# Mutating a minibinder against a NERD domain-containing protein

The target is a NERD domain-containing protein from Alphaproteobacteria.

Target sequence: MSKIVLGGEFDGALRERTRRVLHEAGAKLASSEWGIGGSQELTVEEWILDGATLILEAKTYMGLSLSGPDDLVVRITDALGSSQAT

Starting binder sequence: NEDEAKLRTIAELIAIFDSLMDRIKEVLKKIKPEDVEKARERITELHKRFREAEDRLLNGEDLSEVIEAFENILEDARALLSELEAIAEEDN

The two are predicted to dock like this:
């Protein structure tokens, strides 16, 4: 299990690019939760890839992060790097 | 002194924002999911602007300008809350 911060919690373009990479890798969105509390906002998405769960999370003060099995996190972050470069 | 008064004003504006967001959270519970989704982008934008104003404060920007930024955010937050309360009453 690993967690990597991809960028800022309000970087909508990065979030949408990450969602696209997840979809292209064959992941399916299983759930999406959104909430607020005082000055903080949280979005949590569960994505299923190869029978495992990846969590894409945007949290005020903590950034946009991807977490899950090490090999899947590496696979998605590598694809994000290739997508940015193209 | 004057900076102390401005810092107290900022603390008050921050507390009001926290309260307005908590009220919005409660009103959203009374609103249809499709209407909650329509408001979500506006709420996210308010949180983004709020975080940016906090950064300006921490970076030592002019306190009067920081106050103005928070006041503008609160004006928009109050307007959003009022709109959502009206929607919640229609959905009753």
């Amino acid at each position: 299990m690993s967690k990597i911060v991809l960028g800022g919690e309000f970087d909508g373009a990065l979030r949408e690019r990450t969602r696209r990479v997840l979809h292209e890798a064959g992941a399916k969105l299983a759930s999406s939760e959104w909430g607020i509390g005082g000055s903080q906002e949280l979005t949590v998405e569960e994505w299923i890839l190869d029978g495992a769960t990846l969590i894409l999370e945007a949290k005020t003060y903590m950034g946009l992060s991807l977490s899950g099995p090490d090999d899947l996190v590496v696979r998605i972050t590598d694809a994000l790097g290739s997508s940015q470069a193209t | 002194n004057e900076d102390e008064a401005k810092l107290r004003t900022i603390a008050e504006l921050i507390a009001i924002f926290d309260s307005l967001m908590d009220r919005i959270k409660e009103v959203l519970k009374k609103i249809k999911p499709e209407d909650v989704e329509k408001a979500r982008e506006r709420i996210t934008e308010l949180h983004k602007r709020f975080r940016e104003a906090e950064d300006r404060l921490l970076n030592g920007e002019d306190l009067s300008e920081v106050i103005e930024a928070f006041e503008n955010i609160l004006e928009d937050a109050r307007a959003l809350l009022s709109e959502l309360e009206a929607i919640a009453e229609e959905d009753n």

All structures and binding outcomes here are predictions, with no measurements behind them.

## 1. V36M

Predicted effect of V36M on target binding: none. In binder helix 2, Val36 only grazes target Trp34, and the longer methionine does no more. The starting design remains the reference.

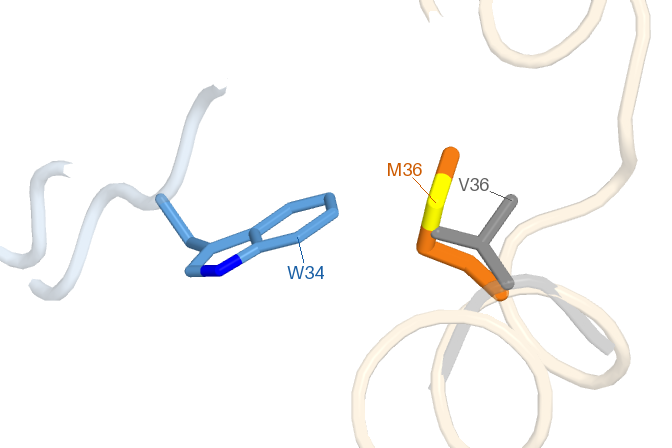
V36M beside target Trp34, with the old side chain in gray, the new one in orange and the target in blue. Throughout, dashed lines are the polar contacts of just the one model drawn; the text follows the consensus of the predictions, so the two can differ.

## 2. D18A/L57V

Predicted binding with D18A/L57V improves. In helix 1, Asp18 lies against target Gly38 and hydrogen-bonds to the backbone of target Ser39. Alanine keeps only the Gly38 contact, while binder Met21 loses its own contact with that glycine. Position 57 in helix 2 has no lasting contact as leucine or valine.

These losses do not explain the gain, and neither mutation can be credited alone. Both carry forward into the new reference.

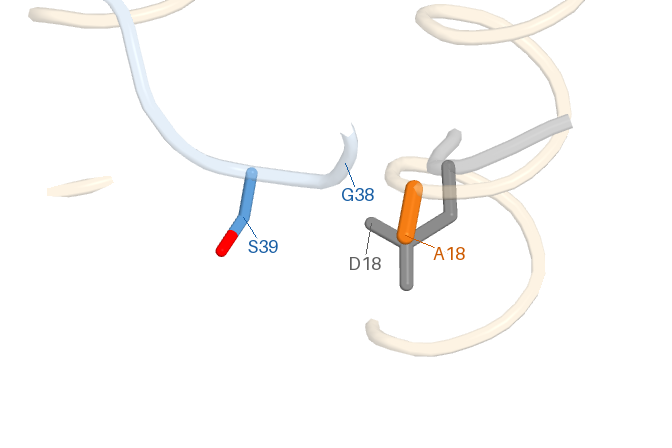
D18A with target Gly38 and Ser39.

## 3. I24R

The short version for I24R: likely no change in predicted binding. In helix 1, isoleucine's nonpolar contact with target Ile36 gives way to a hydrogen bond from arginine to the target Gly38 backbone. Binder Met21 regains target Gly38, and binder His47 adds a hydrogen bond to target Glu41.

Meanwhile, binder Ala18 and Asp22 lose their interactions with target Gly38, and binder Lys25 leaves target Ile36. Gains and losses may cancel, and the reference keeps Ile24.

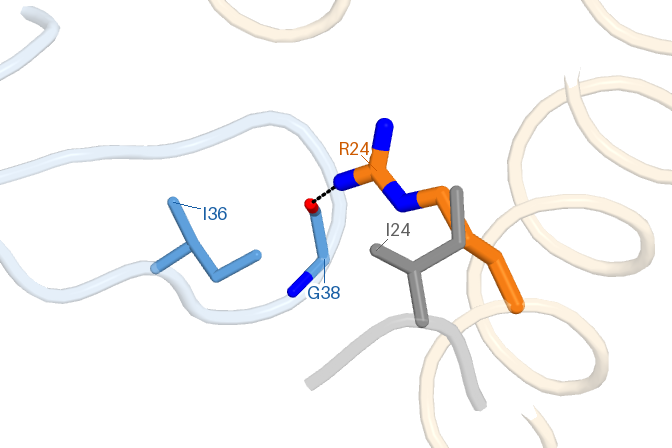
I24R with target Ile36 and Gly38.

## 4. F50H

Predicted effect of F50H on target binding: favorable. Phe50 in helix 2 rests against target Ser39, whereas histidine only brushes it. A smaller, more polar ring may be a better neighbor for this polar loop residue, although no new contact accounts for the gain. This mutant becomes the reference.

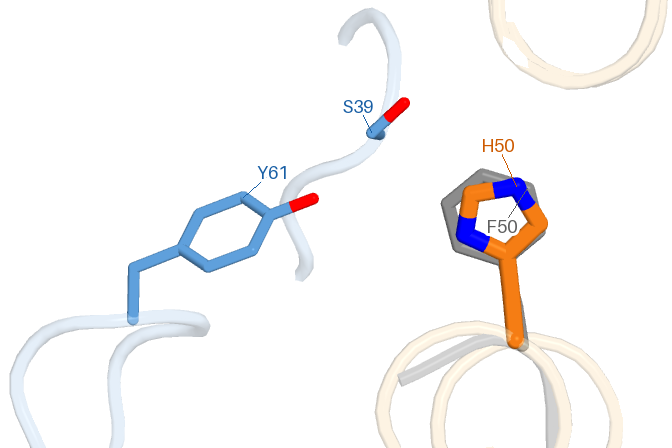
F50H with target Ser39 and Tyr61.

## 5. A18D/D22N

Modelled binding with A18D/D22N holds. In helix 1, Asp18 touches target Gly38 as alanine does, and Asn22 preserves aspartate's hydrogen bond to that residue's backbone. Binder Met21 also returns to target Gly38.

The hydrogen bond apparently needs no charge at position 22, and alanine seems inessential at position 18. Neither mutation is kept.

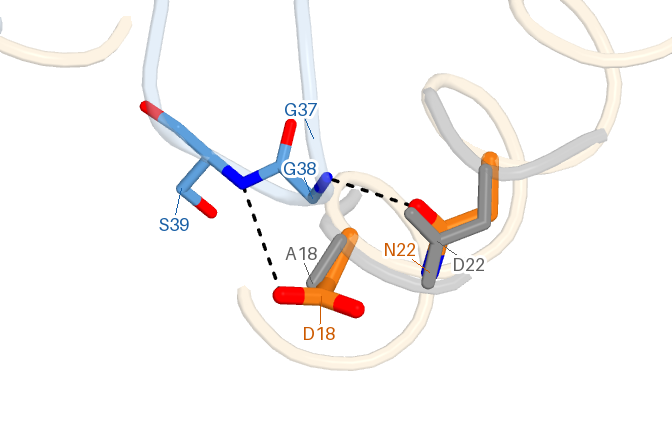
A18D/D22N with target Gly37, Gly38 and Ser39.

## 6. K25W/I43R

The short version for K25W/I43R: much worse binding is expected. In the reference, Lys25 in helix 1 lies along target Ile36, and Ile43 in helix 2 nestles against target Trp34 and Ile36. The mutant cannot be placed reliably on the target, so its contacts are unknown.

Arginine may put a charge against this hydrophobic strand surface, or the bulky tryptophan may crowd it. The reference stands.

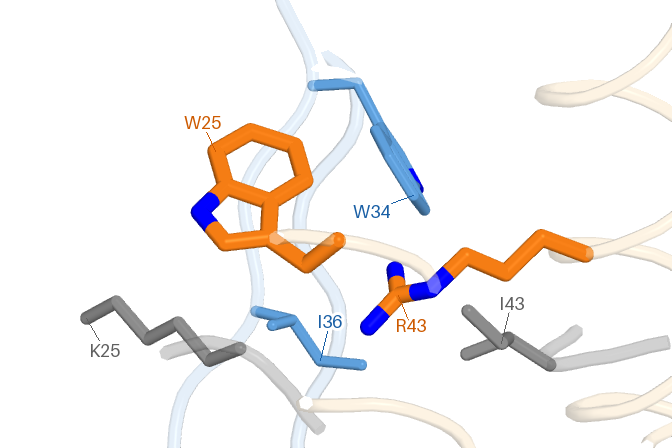
K25W/I43R with target Trp34 and Ile36.

## 7. N1G/E2P/H47Y

Predicted effect of N1G/E2P/H47Y on target binding: favorable. His47 in helix 2 sits among target Phe10, Ile36, Ser39, Gln40 and Glu41. Tyrosine keeps these neighbors, but its hydrogen bond goes to the backbone of target Gly38 instead of Ser39. Binder Phe17 and Ile24 lose their close contacts with target Ser39 and Ile36, respectively.

Binder loop positions 1 and 2 have no stable target contact before or after. Tyrosine's larger ring and far-reaching hydroxyl are therefore the likeliest cause, though H47Y is not tested alone. All three mutations enter the reference.

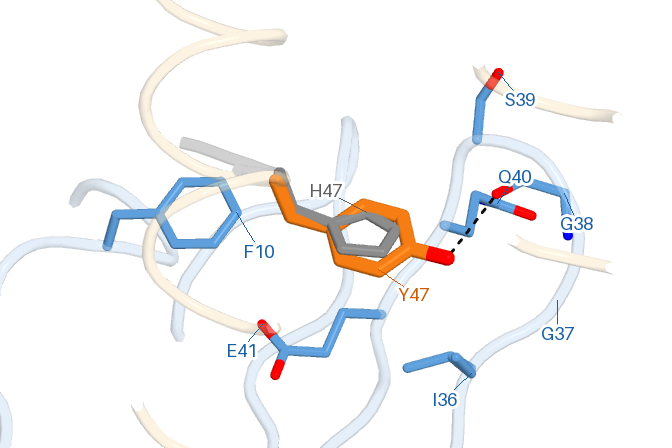
H47Y with target Phe10 and the stretch from Ile36 to Glu41.

## 8. K25A/L28M

Computed binding with K25A/L28M holds. In helix 1, Ala25 still reaches target Ile36, suggesting that this contact does not need lysine's charged tip. Met28 keeps leucine's contact with target Trp34 and extends to target Ile36, without a net benefit for the pair. The reference is unchanged.

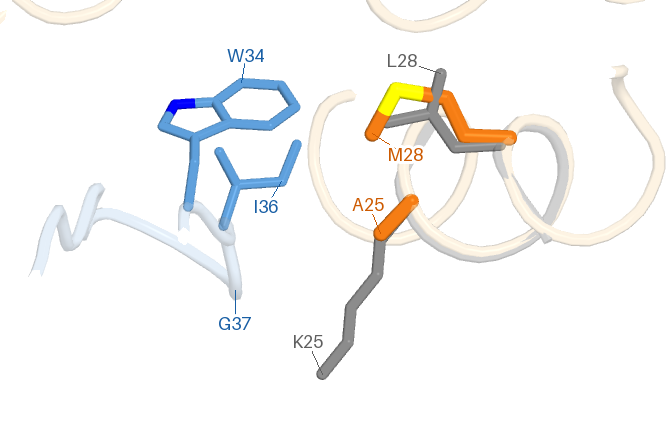
K25A/L28M with target Trp34, Ile36 and Gly37.

## 9. V36F/I43R/E54T

The short version for V36F/I43R/E54T: binding is predicted to be far worse. Along helix 2 of the reference, Val36 skims target Trp34, Ile43 fits against target Trp34 and Ile36, and Glu54 both touches and hydrogen-bonds to target Tyr61.

No trustworthy complex emerges for the mutant. This second setback involving Arg43 suggests that charge suits the site poorly, but phenylalanine's bulk or threonine's short reach could also matter. None of the mutations is retained.

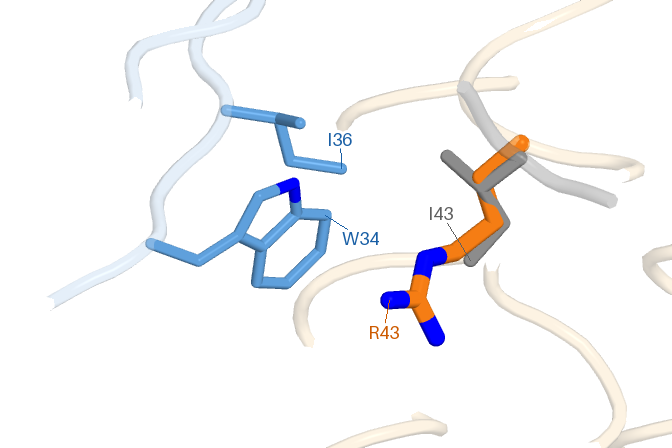
I43R with target Trp34 and Ile36.

## 10. R40L/H50F/R51Y

Predicted effect of R40L/H50F/R51Y on target binding: strongly unfavorable. In helix 2 of the reference, Arg40 lies against target Trp34, and His50 has no persistent contact. Arg51 forms a salt bridge with target Glu9 and leans on target Phe10 and Tyr61.

The mutant's position on the target is uncertain. Arginine suits both acidic and aromatic partners, so losing either one could be costly, and H50F also undoes an earlier gain. The causes cannot be separated, and the reference stays.

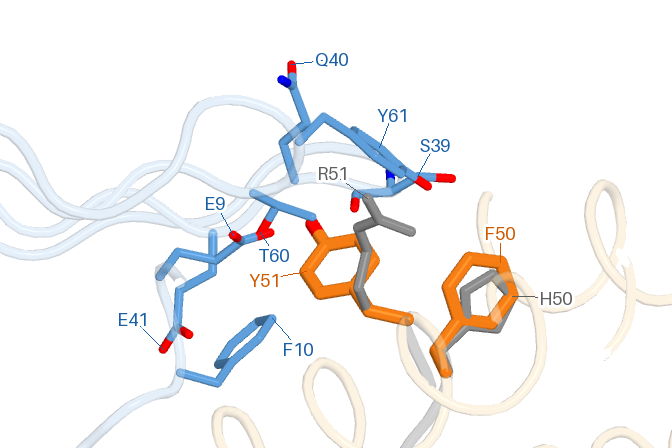
H50F/R51Y overlaid on the reference pose, with target residues including Glu9, Phe10, Ser39 and Tyr61.

## 11. K38R

Predicted binding with K38R holds. This helix 2 position keeps its positive charge, and neither side chain consistently reaches the target. The mutation is not carried forward.

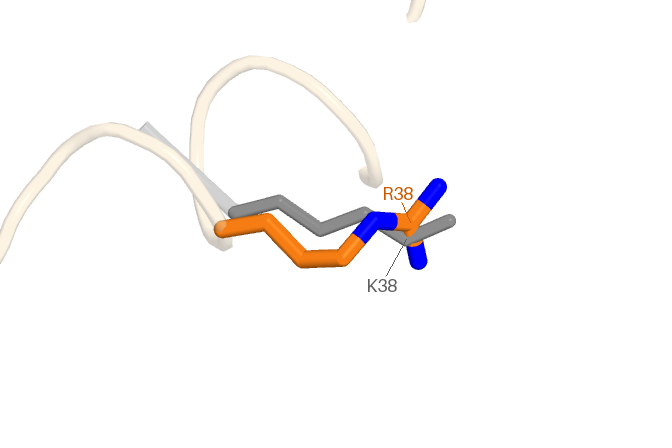
K38R, with no target residue near enough to draw.

## 12. L28I/I43H/R51E

The short version for L28I/I43H/R51E: likely much worse binding, by prediction. Binder Leu28 and Ile43 normally cover target Trp34, with Ile43 also meeting target Ile36, while binder Arg51 pairs with target Glu9.

The mutant has no dependable bound structure. Glu51 could repel target Glu9, histidine brings polarity to a hydrophobic patch, and Ile28 branches differently from leucine. Any of these may contribute, and all are discarded.

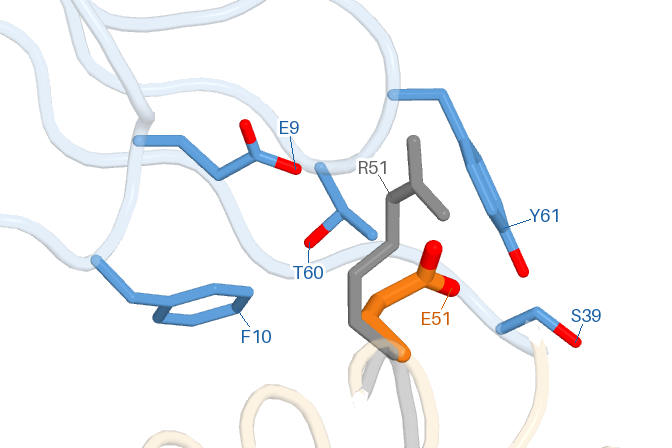
R51E overlaid on the reference pose, with target residues including Glu9, Phe10 and Tyr61.

## 13. R23Q

Predicted effect of R23Q on target binding: none. Neither arginine nor glutamine at this helix 1 position maintains a target contact, so the charge seems dispensable. The reference keeps Arg23.

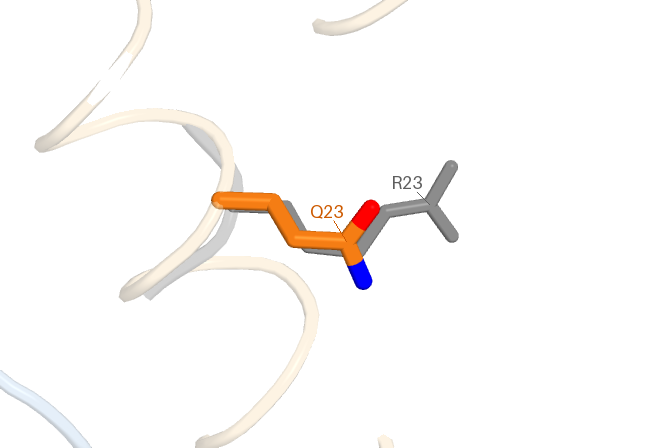
R23Q, with no target residue close enough to show.

## 14. M21G

Modelled binding with M21G holds. Met21 in helix 1 only skirts target Ile36 and Gly38, as does glycine. Elsewhere, binder Phe17 gains contact with target Ser39, and binder Ile24 and Leu28 close in on target Ile36. These additions might offset glycine's poor helix propensity. The reference keeps Met21.

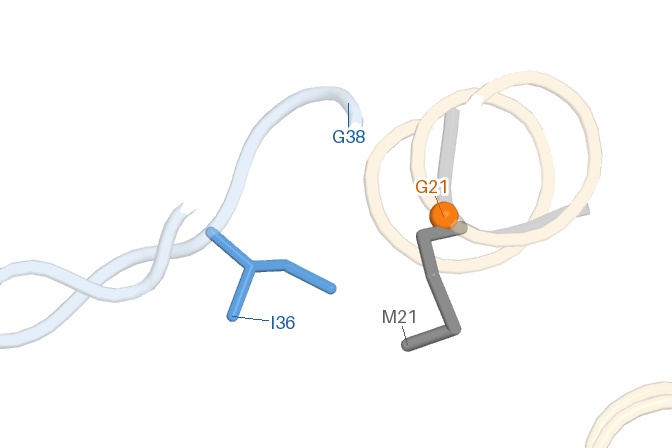
M21G with target Ile36 and Gly38.

## 15. R40W

The short version for R40W: far weaker binding is predicted. Arg40 in helix 2 rests on target Trp34, and replacing it alone leaves no convincing bound arrangement. A flexible, positive side chain may suit the target's indole ring, perhaps through a cation–π interaction, where a rigid, bulky tryptophan fits poorly. Arg40 stays.

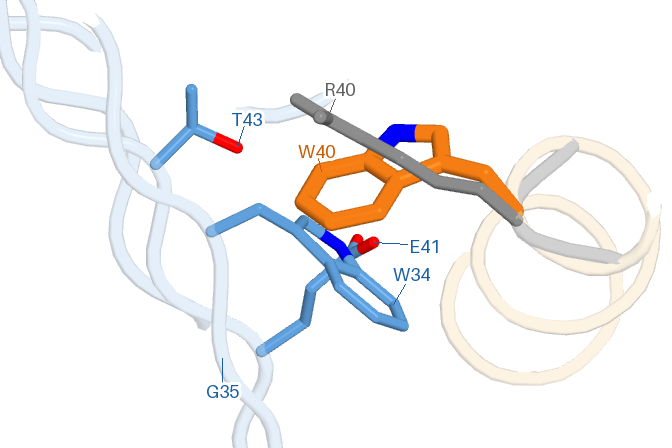
R40W overlaid on the reference pose, with target Trp34, Gly35, Glu41 and Thr43.

## 16. I24P/Y47W/E54Q

Predicted effect of I24P/Y47W/E54Q on target binding: strongly unfavorable. In the reference, Ile24 brushes target Ile36, Tyr47 hydrogen-bonds to the target Gly38 backbone, and Glu54 to target Tyr61.

The mutant's contacts cannot be assigned with confidence. Proline may distort helix 1, tryptophan may overfill tyrosine's site, and glutamine may be a weaker hydrogen-bond acceptor than glutamate. The reference is unchanged.

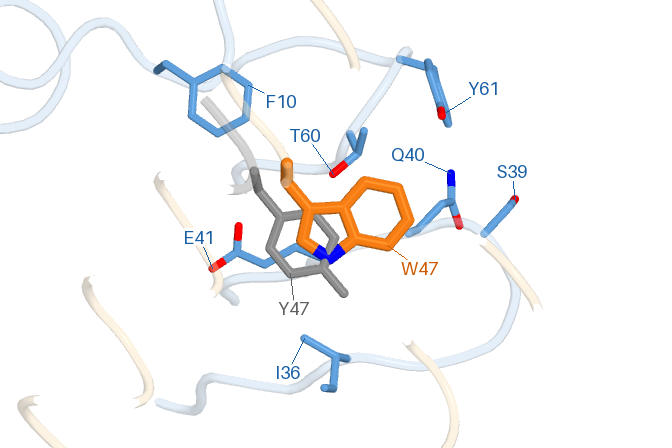
Y47W with target residues including Phe10, Ile36, Ser39, Gln40 and Glu41.

## 17. A18Y/I24S/R40Y

Computed binding with A18Y/I24S/R40Y worsens sharply. In the reference, Ala18 sits against target Gly38, Ile24 lightly meets target Ile36, and Arg40 lies along target Trp34.

As with Leu40 and Trp40, the mutant carrying Tyr40 finds no reliable placement. Loss of arginine is thus a plausible cause, although crowding by Tyr18 or lost hydrophobic packing at Ser24 may contribute. All three mutations are dropped.

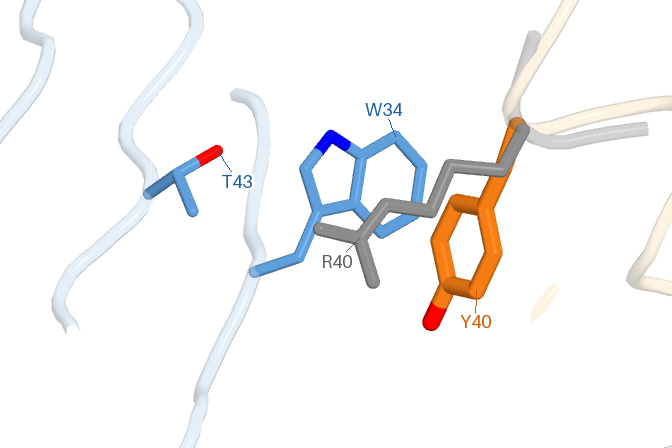
R40Y overlaid on the reference pose, with target Trp34 and Thr43.

## 18. E75A

The short version for E75A: no change in binding is expected. Position 75 is in helix 3 and has no stable target contact as glutamate or alanine. The reference keeps Glu75.

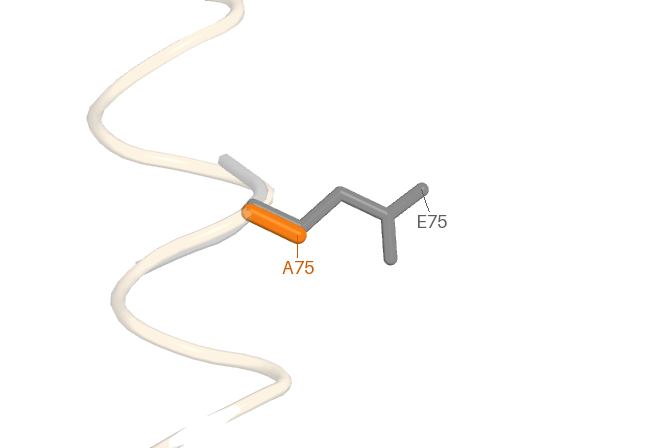
E75A, with no target residue within drawing range.

## 19. Y47F/E54K

Predicted effect of Y47F/E54K on target binding: strongly unfavorable. Phe47 touches the same target residues as tyrosine but, lacking the hydroxyl, loses the hydrogen bond to the target Gly38 backbone. Lys54 still contacts and hydrogen-bonds to target Tyr61.

The missing backbone bond is the most visible explanation, but reversing the charge at position 54, a helical turn from binder Arg51, could also hurt. The reference stands.

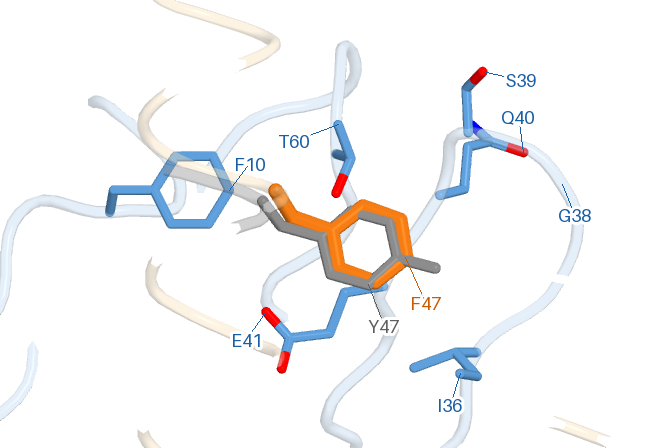
Y47F with target residues including Phe10, Ile36, Gly38 and Ser39.

## The best design and what the target favors

The best design is mutant 7, which carries N1G/E2P/D18A/H47Y/F50H/L57V. It is predicted to bind far better than the starting design, and its interface is modelled with confidence.

Final sequence: GPDEAKLRTIAELIAIFASLMDRIKEVLKKIKPEDVEKARERITELYKRHREAEDRVLNGEDLSEVIEAFENILEDARALLSELEAIAEEDN

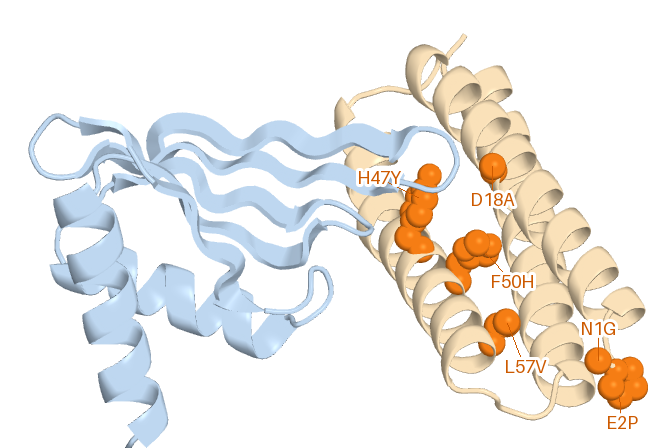
The final complex, with the target in pale blue, the binder in pale orange and side chains that differ from the start as orange spheres.

The predictions favor an interface carried mainly by binder helix 2. At its center, position 47 appears to want a ring that can also hydrogen-bond to the target backbone, as tyrosine does with target Gly38. The hydrophobic strand surface seems best served by binder Arg40 on target Trp34 and an aliphatic residue such as binder Ile43 against target Trp34 and Ile36.

Binder Arg51 supplies a positive partner for target Glu9 while lying against target Phe10 and Tyr61, and binder Glu54 hydrogen-bonds to that tyrosine. Histidine is preferred to phenylalanine at binder position 50. Binder Thr44 and Lys48 also meet target Phe10, with Thr44 hydrogen-bonding to target Glu41, but their alternatives are untested.

Helix 1 lines target Trp34, Ile36 and Gly38 through binder positions 18, 22, 25 and 28, and it tolerates several modest substitutions. Single mutations away from the interface bring no predicted gain.

The clearest thing to avoid is tryptophan in place of Arg40. On the less direct evidence of combined mutations, the predictions also disfavor leucine or tyrosine at binder position 40, charged or polar residues at 43, replacing Tyr47, Arg51 or Glu54, and putting proline or large aromatics on the target-facing side of helix 1.